The surface this nanobody covers on its target, the protein component of bacterial ribonuclease P, spans strands, helices and loops, with hydrophobic side chains lying among charged ones. Nothing here is measured in a lab: both the structures and the effects of mutations are computed.

Target: MKATKDILKTLETIKKRAHFVAMNTGGKKWVAESLILQAMPSDTLTPESGKIEIGFTVTKKVGNAVIRNRIKRRLRAVAAEIIAPKAKKGYRYNVIGRLPALTADAEKLRSDLRWCLKRLDQLDT

Starting nanobody: QVQLVETGGGLVQAGGSLRLSCAASGSTSGILDMGWFRQAPGKEREFVATIIWSSGSTYYADSVKGRFTISRDNGKNMVYLQMHSLKPEDTAIYYCAAEVFDEQGPYPYEIYWGQGTQVTVSS

Modelled complex:
């Protein structure tokens, strides 16, 4: 069983706005009730690296920065649990919080994210 | 591309009831959910409730659970907020909101807002 530290080494944060924009036009996406998952091959990581790039988006129209950061924090926790160990490596992922993410419980967020990975054929099995 | 029009606001005594309605028009085929936010004077806009368009699942803010019920009429692109046991703290402008899948914008979805309808609860 891998230690939590090994799972955390899998995730690299997306730092460039252009990478988020590219996923809107060229990536695969799936809409679940509480969140949307976007995915595309990374142009900076190979599958052999054992790593993935991850980003989190909540539109400013949802609320102020405090509200948006709370949603992002919840999404980061779920992504570390679900995406890092189970998602295909060498890909770039963006987790977009929808309005239900404001009040959905953690299990709903996990279930929706697992479903998105399955629907996008991004499970590393 | 989506227009939202609220109706049903007004003045009501504490403990009373109101029903808000919101009609969606325009490019409505991409609606993911519709719901309500509210904004009291001097406060930030806050989430009230939303209903998922495909499944009918509902989500509520803790402050309104058990008192407010959101529902929809998919055939008419209408969403309703039935408010019971109203309190002075519920006084606010209530805004209809729709999350819409939008592949042409900078994000895969967008939020559209109505003009708002005033709800005033007197003690």
């Amino acid at each position: 069983m891998k230690a939590t530290k090994d799972i955390l080494k899998t995730l690299e944060t997306i730092k460039k706005r252009a990478h988020f924009v590219a996923m809107n036009t060229g990536g695969k996406k799936w809409v679940a009730e509480s969140l949307i998952l976007q995915a595309m091959p990374s142009d900076t990581l190979t599958p052999e690296s054992g790593k993935i790039e991850i980003g989190f988006t909540v539109t400013k129209k949802v609320g102020n920065a405090v509200i948006r950061n709370r949603i992002k924090r919840r999404l980061r926790a779920v992504a570390a649990e679900i995406i890092a160990p189970k998602a295909k490596k060498g890909y770039r992922y963006n987790v977009i919080g929808r309005l239900p993410a404001l009040t959905a419980d953690a299990e709903k967020l996990r279930s929706d994210l697992r479903w998105c990975l399955k629907r996008l054929d991004q499970l590393d099995t | 591309q989506v227009q939202l029009v609220e109706t049903g606001g007004g003045l009501v005594q504490a403990g009373g009831s109101l029903r808000l309605s919101c009609a969606a028009s325009g490019s409505t085929s991409g609606i993911l959910d519709m719901g309500w936010f509210r904004q009291a004077p001097g406060k930030e806009r806050e989430f009230v409730a939303t209903i998922i368009w495909s499944s009918g699942s509902t989500y509520y803010a803790d402050s309104v659970k058990g008192r407010f019920t959101i529902s929809r009429d998919n055939g008419k692109n209408m969403v309703y907020l039935q408010m019971h046991s109203l309190k002075p703290e519920d006084t606010a402008i209530y805004y209809c909101a729709a999350e819409v899948f939008d592949e042409q914008g900078p994000y895969p979805y967008e939020i559209y807002w109505g003009q708002g309808t005033q709800v005033t609860v007197s003690s």

Numbering runs sequentially along each chain, without an antibody numbering scheme. All mutations are in the binder, and each variant is built on and compared with the best design so far.

What happens with L32D+P108L, in CDR1 and CDR3?

Result: The pair is predicted to destabilize the complex severely. Binder L32 had packed against target V31 and R98, and binder P108 against target I96. The variant has no reliable pose, so neither mutation can be singled out.

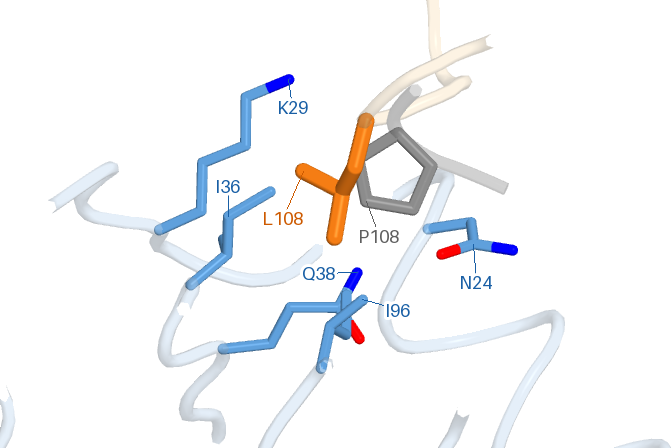
P108L near target N24, K29 and I96, with the old side chain gray, the new one orange and target residues blue. Only one of the repeated predictions is pictured each time, with dashes for its possible hydrogen bonds; the text goes by what most predictions agree on, which may be fewer bonds.

How does Y59W, a larger ring in CDR2, fare?

Result: Predicted affinity decreases. Tyrosine hydrogen-bonded to target E33 and rested on P100 and A104. Tryptophan keeps that packing and reaches target K108, but the hydrogen bond goes, as does the contact of binder I111 with target T59. The extra bulk may disturb the fit.

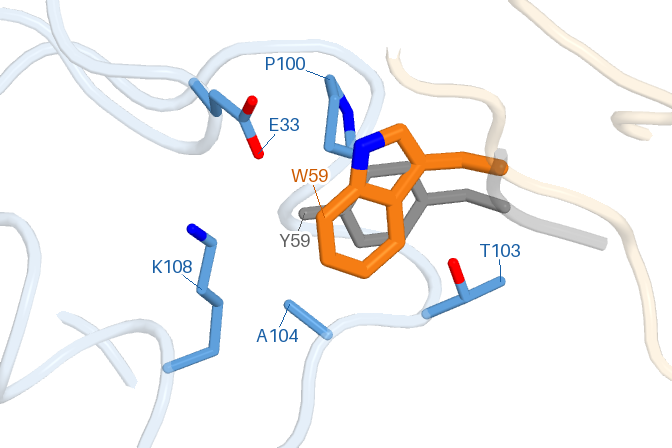
Y59W beside target E33, P100, A104 and K108.

What about Y59F, which removes only the hydroxyl?

Result: Predicted binding is improved, making this the best design so far. Phenylalanine still lies against target P100 and A104, without the hydrogen bond to E33. That bond appears dispensable, though the contacts do not explain the gain.

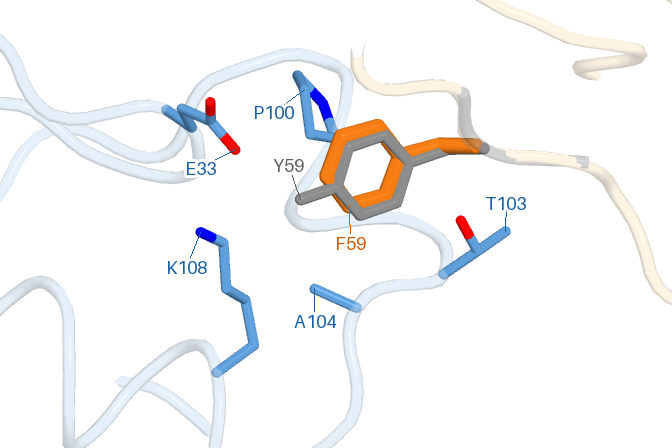
Y59F beside target E33, P100 and A104.

What does Y107N+P108M do in CDR3?

Result: This pair is predicted to stabilize the complex and is carried forward. Binder Y107 only grazed target N24, and asparagine makes no lasting contact. Methionine keeps proline's contact with target N24 and adds K29. Binder Y109 gains packing on target I36, while binder P106 loses its backbone hydrogen bond to N24. The longer, flexible side chain may fill the space better, but its effect is not isolated.

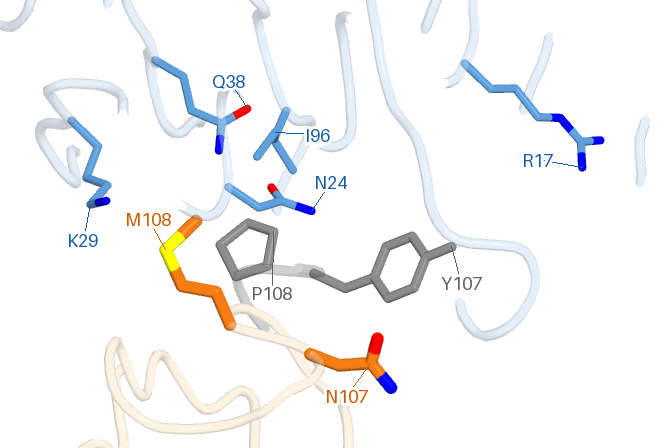
P108M and Y107N near target N24, K29 and I96.

How does the complex respond to E110W in CDR3?

Result: Predicted affinity decreases sharply. The glutamate formed a salt bridge with target K61, and with tryptophan no dependable pose emerges. A bulky neutral ring is probably a poor replacement for an acid facing lysine.

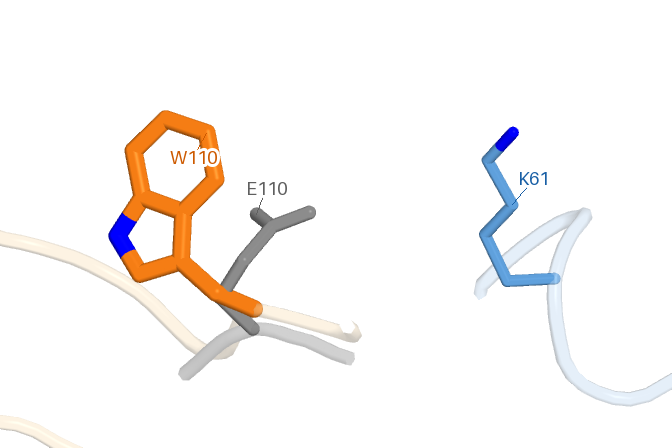
E110W next to target K61.

And if D33E+E110Y alters both CDR1 and CDR3?

Result: Predicted binding is greatly reduced, and the binder cannot be placed with confidence. Binder D33 and E110 had formed salt bridges with target R98 and K61, respectively. Losing the charge at 110 could be enough, as the tryptophan variant suggests, so the effect of lengthening D33 stays unknown.

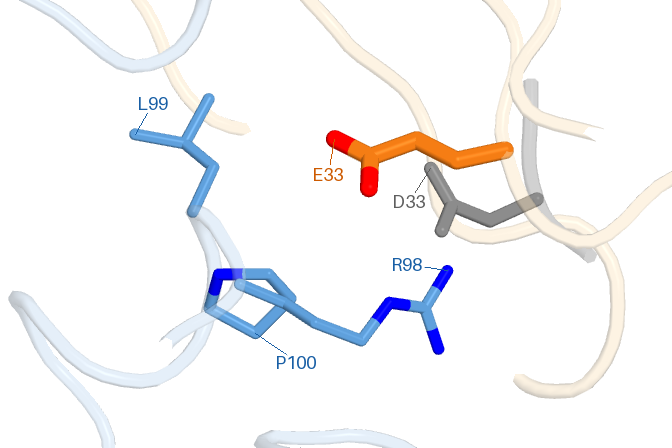
D33E near target R98, L99 and P100.

What follows from F101L+E103R in CDR3?

Result: These mutations are predicted to destabilize the complex. Binder F101 covered target K29, V31 and I36, and binder E103 brushed K29. Neither replacement holds a steady contact. Lost ring packing or an arginine placed near a lysine could be responsible.

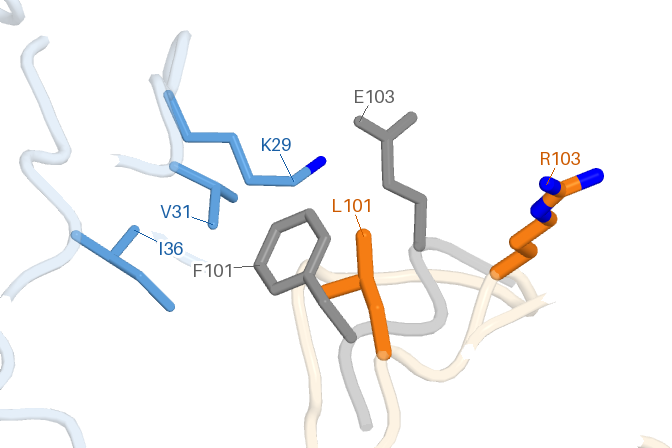
F101L and E103R near target K29, V31 and I36.

Where does L32F+F59M lead, adding a ring in CDR1 and removing one in CDR2?

Result: Predicted affinity decreases steeply. Binder L32 had rested on target V31 and R98, and binder F59 on target P100 and A104. With no trustworthy pose for the variant, crowding at 32 and loss of the flat ring at 59 both remain possible causes.

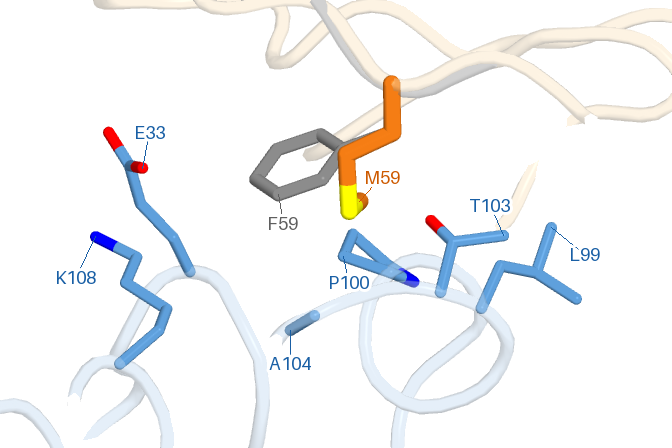
F59M near target E33, P100 and A104, with the variant laid onto the earlier design's pose.

How does CDR2 take I52L+S55A+F59L?

Result: The trio is predicted to destabilize the complex strongly, leaving no credible pose. Binder I52 had packed on target E33, binder S55 hydrogen-bonded to it, and binder F59 lay on target P100 and A104. Branching, a hydroxyl and a ring all change at once, so their effects cannot be separated.

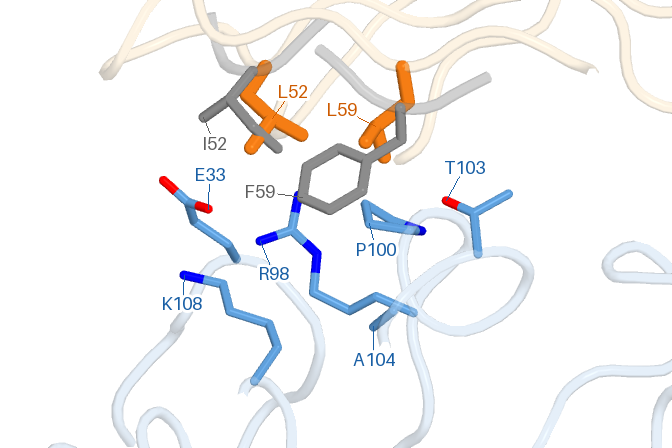
F59L and I52L near target E33, P100 and A104.

What is the effect of F59Y+F101L+Y109I, across CDR2 and CDR3?

Result: Predicted affinity increases, and this becomes the best design so far. Binder Y59 restores the hydrogen bond to target E33. Binder L101 retains only target K29 of the ring's three partners, while I109 keeps target I36 and trades T59 and I96 for R98.

Elsewhere, binder E103 gains a salt bridge with target K29, P106 regains its bond to target N24, and N107 meets target T57, though binder I111 loses a backbone bond to target K61. Smaller side chains may let CDR3 settle differently. F101L has now appeared in both a loss and a gain, so its companions evidently matter.

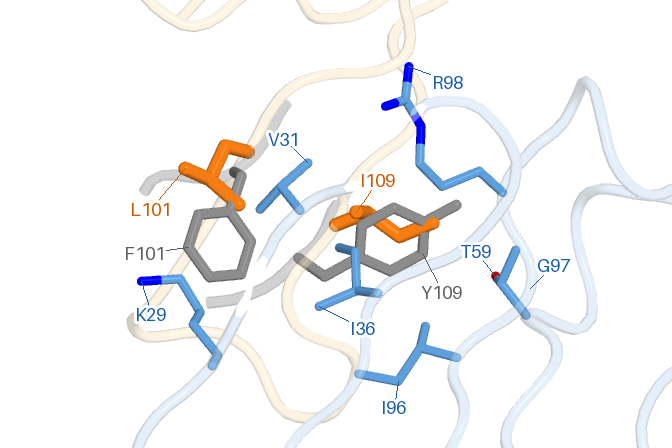
Y109I and F101L near target K29, V31, I36 and R98.

What comes of L32Y+G105Y, placing tyrosines in CDR1 and CDR3?

Result: Predicted binding is reduced by a wide margin. Both rings find partners: binder Y32 adds target V31 to R98, and Y105 packs on target N24, which glycine hardly reached. However, binder L101 and E103 both lose hold of target K29, salt bridge included. The added bulk may shift CDR3, showing that new contacts need not mean a better fit.

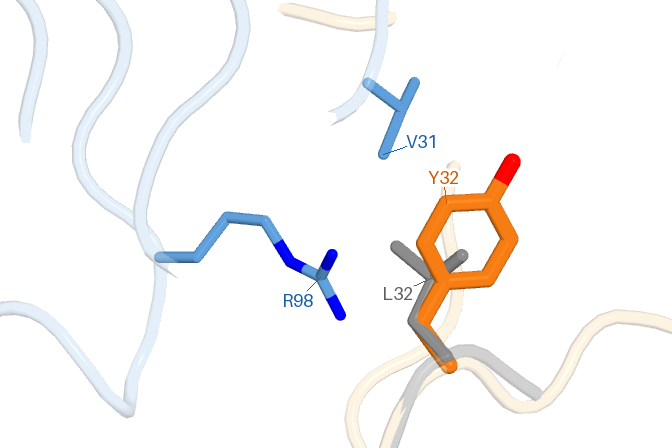
L32Y beside target V31 and R98.

How does I52K, a positive charge in CDR2, work out?

Result: A large decrease in affinity is predicted. Isoleucine packed against target E33, but lysine forms no steady contact, despite the opposite charge. Binder S55 loses its hydrogen bond to target E33, binder T50 leaves target P100, and target L102 passes from binder F47 to F37. The long, charged chain seems to upset the surrounding fit.

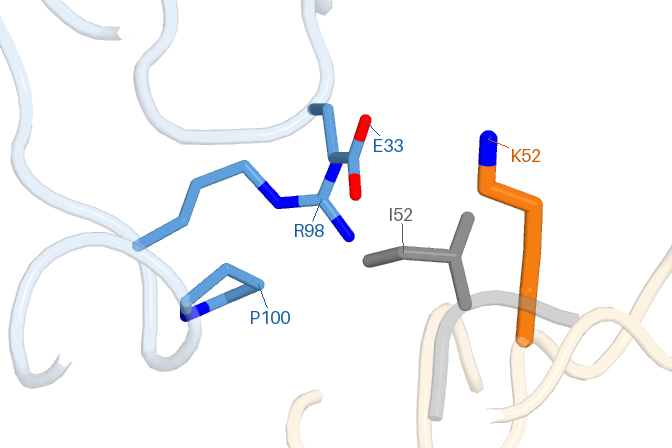
I52K near target E33, R98 and P100.

What do two threonines, S57T+Y59T, do in CDR2?

Result: Predicted binding is reduced. Both original residues hydrogen-bonded to target E33. Binder T57 now scarcely meets it, and binder T59 bonds to target T103, giving up the ring's packing on P100 and A104. Binder D33 and I52 replace T50 against target P100, apparently without making up the loss.

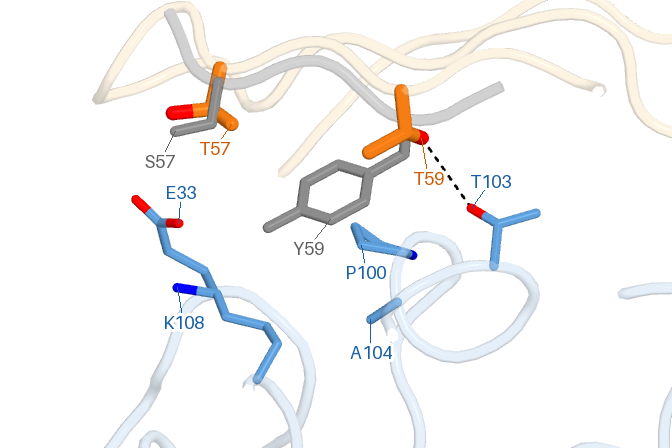
Y59T and S57T near target E33, P100, T103 and A104.

What about Y59L+L101N, in CDR2 and CDR3?

Result: This combination is predicted to destabilize the complex greatly, and its pose is uncertain. Binder Y59 had engaged target E33, P100 and A104, and binder L101 touched target K29. Every variant without a ring at 59 has fared worse, though each carries other mutations too.

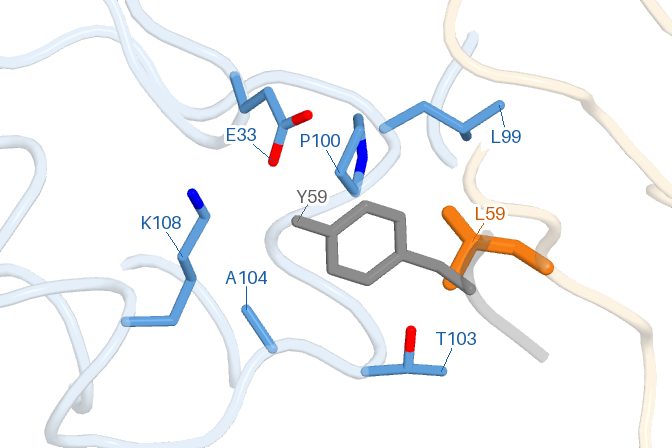
Y59L near target E33, P100 and A104.

What happens when I52V+E110D shortens one side chain each in CDR2 and CDR3?

Result: Predicted affinity increases, giving a new best design so far. Valine still packs on target E33, and aspartate keeps the salt bridge with target K61. In the framework, binder F37 gains target I67 and R45 makes a backbone hydrogen bond to target N64. Binder Y59 adds packing on target E33, while L101 leaves target K29. Shorter side chains of the same chemistry may allow a closer approach, though neither is tested alone.

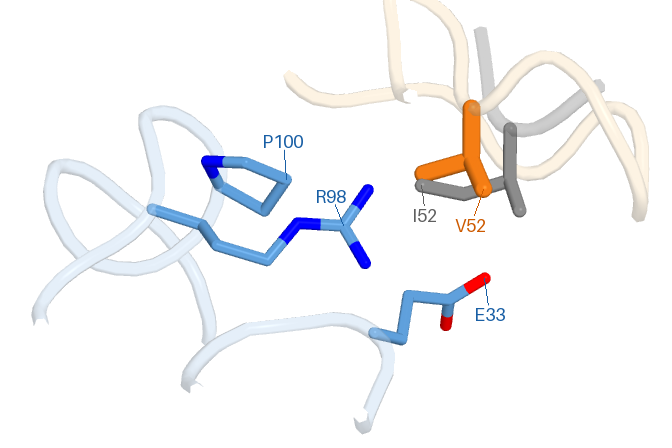
I52V near target E33, R98 and P100.

How does E99Q+I111S in CDR3 compare?

Result: Predicted binding is essentially unchanged, and the pair is not kept. Binder Q99 still packs on target L99 but loses R98 and the hydrogen bond to the L99 backbone. Serine keeps target K61 while dropping T59 and V62. A few other contacts fade, but binder F47 and T50 gain target L99 and W113 gains target G63, perhaps compensating.

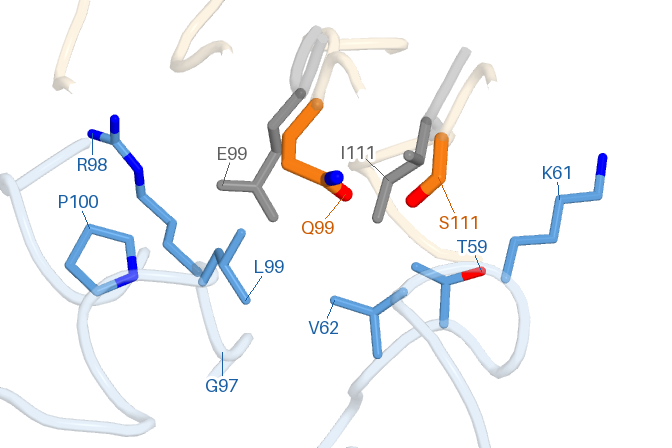
I111S and E99Q near target K61, V62, R98 and L99.

The best design overall carries I52V+F101L+Y107N+P108M+Y109I+E110D, with position 59 back at tyrosine. Its predicted binding is greatly improved over the start, and its interface is modelled with confidence.

Final nanobody: QVQLVETGGGLVQAGGSLRLSCAASGSTSGILDMGWFRQAPGKEREFVATIVWSSGSTYYADSVKGRFTISRDNGKNMVYLQMHSLKPEDTAIYYCAAEVLDEQGPNMIDIYWGQGTQVTVSS

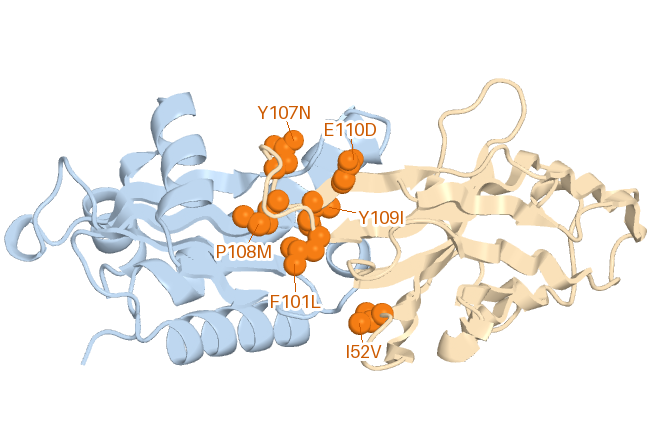
The whole final complex, with the target pale blue, the binder pale orange and side chains that differ from the start as orange spheres.

The predictions favor a binder that meets this target's basic residues with acids: position 110 against target K61 and, on less direct evidence, 33 against target R98 and 103 against target K29. In CDR2 they favor phenylalanine or tyrosine at 59 over target P100 and A104, and valine or isoleucine at 52 against target E33, with serines at 55 and 57 supplying hydrogen bonds.

Hydrophobic packing completes the modelled interface. Binder L32 rests on target R98, binder L101, M108 and I109 cover target K29, V31, I36 and I96, and framework F37 and F47 meet target I67, L99, L102 and T103. Binder positions 99 and 111 appear more tolerant.

The clearest things to avoid are tryptophan at 110 or 59 and lysine at 52. Replacing L32 or removing the ring at 59 is also disfavored, though only ever seen alongside other mutations.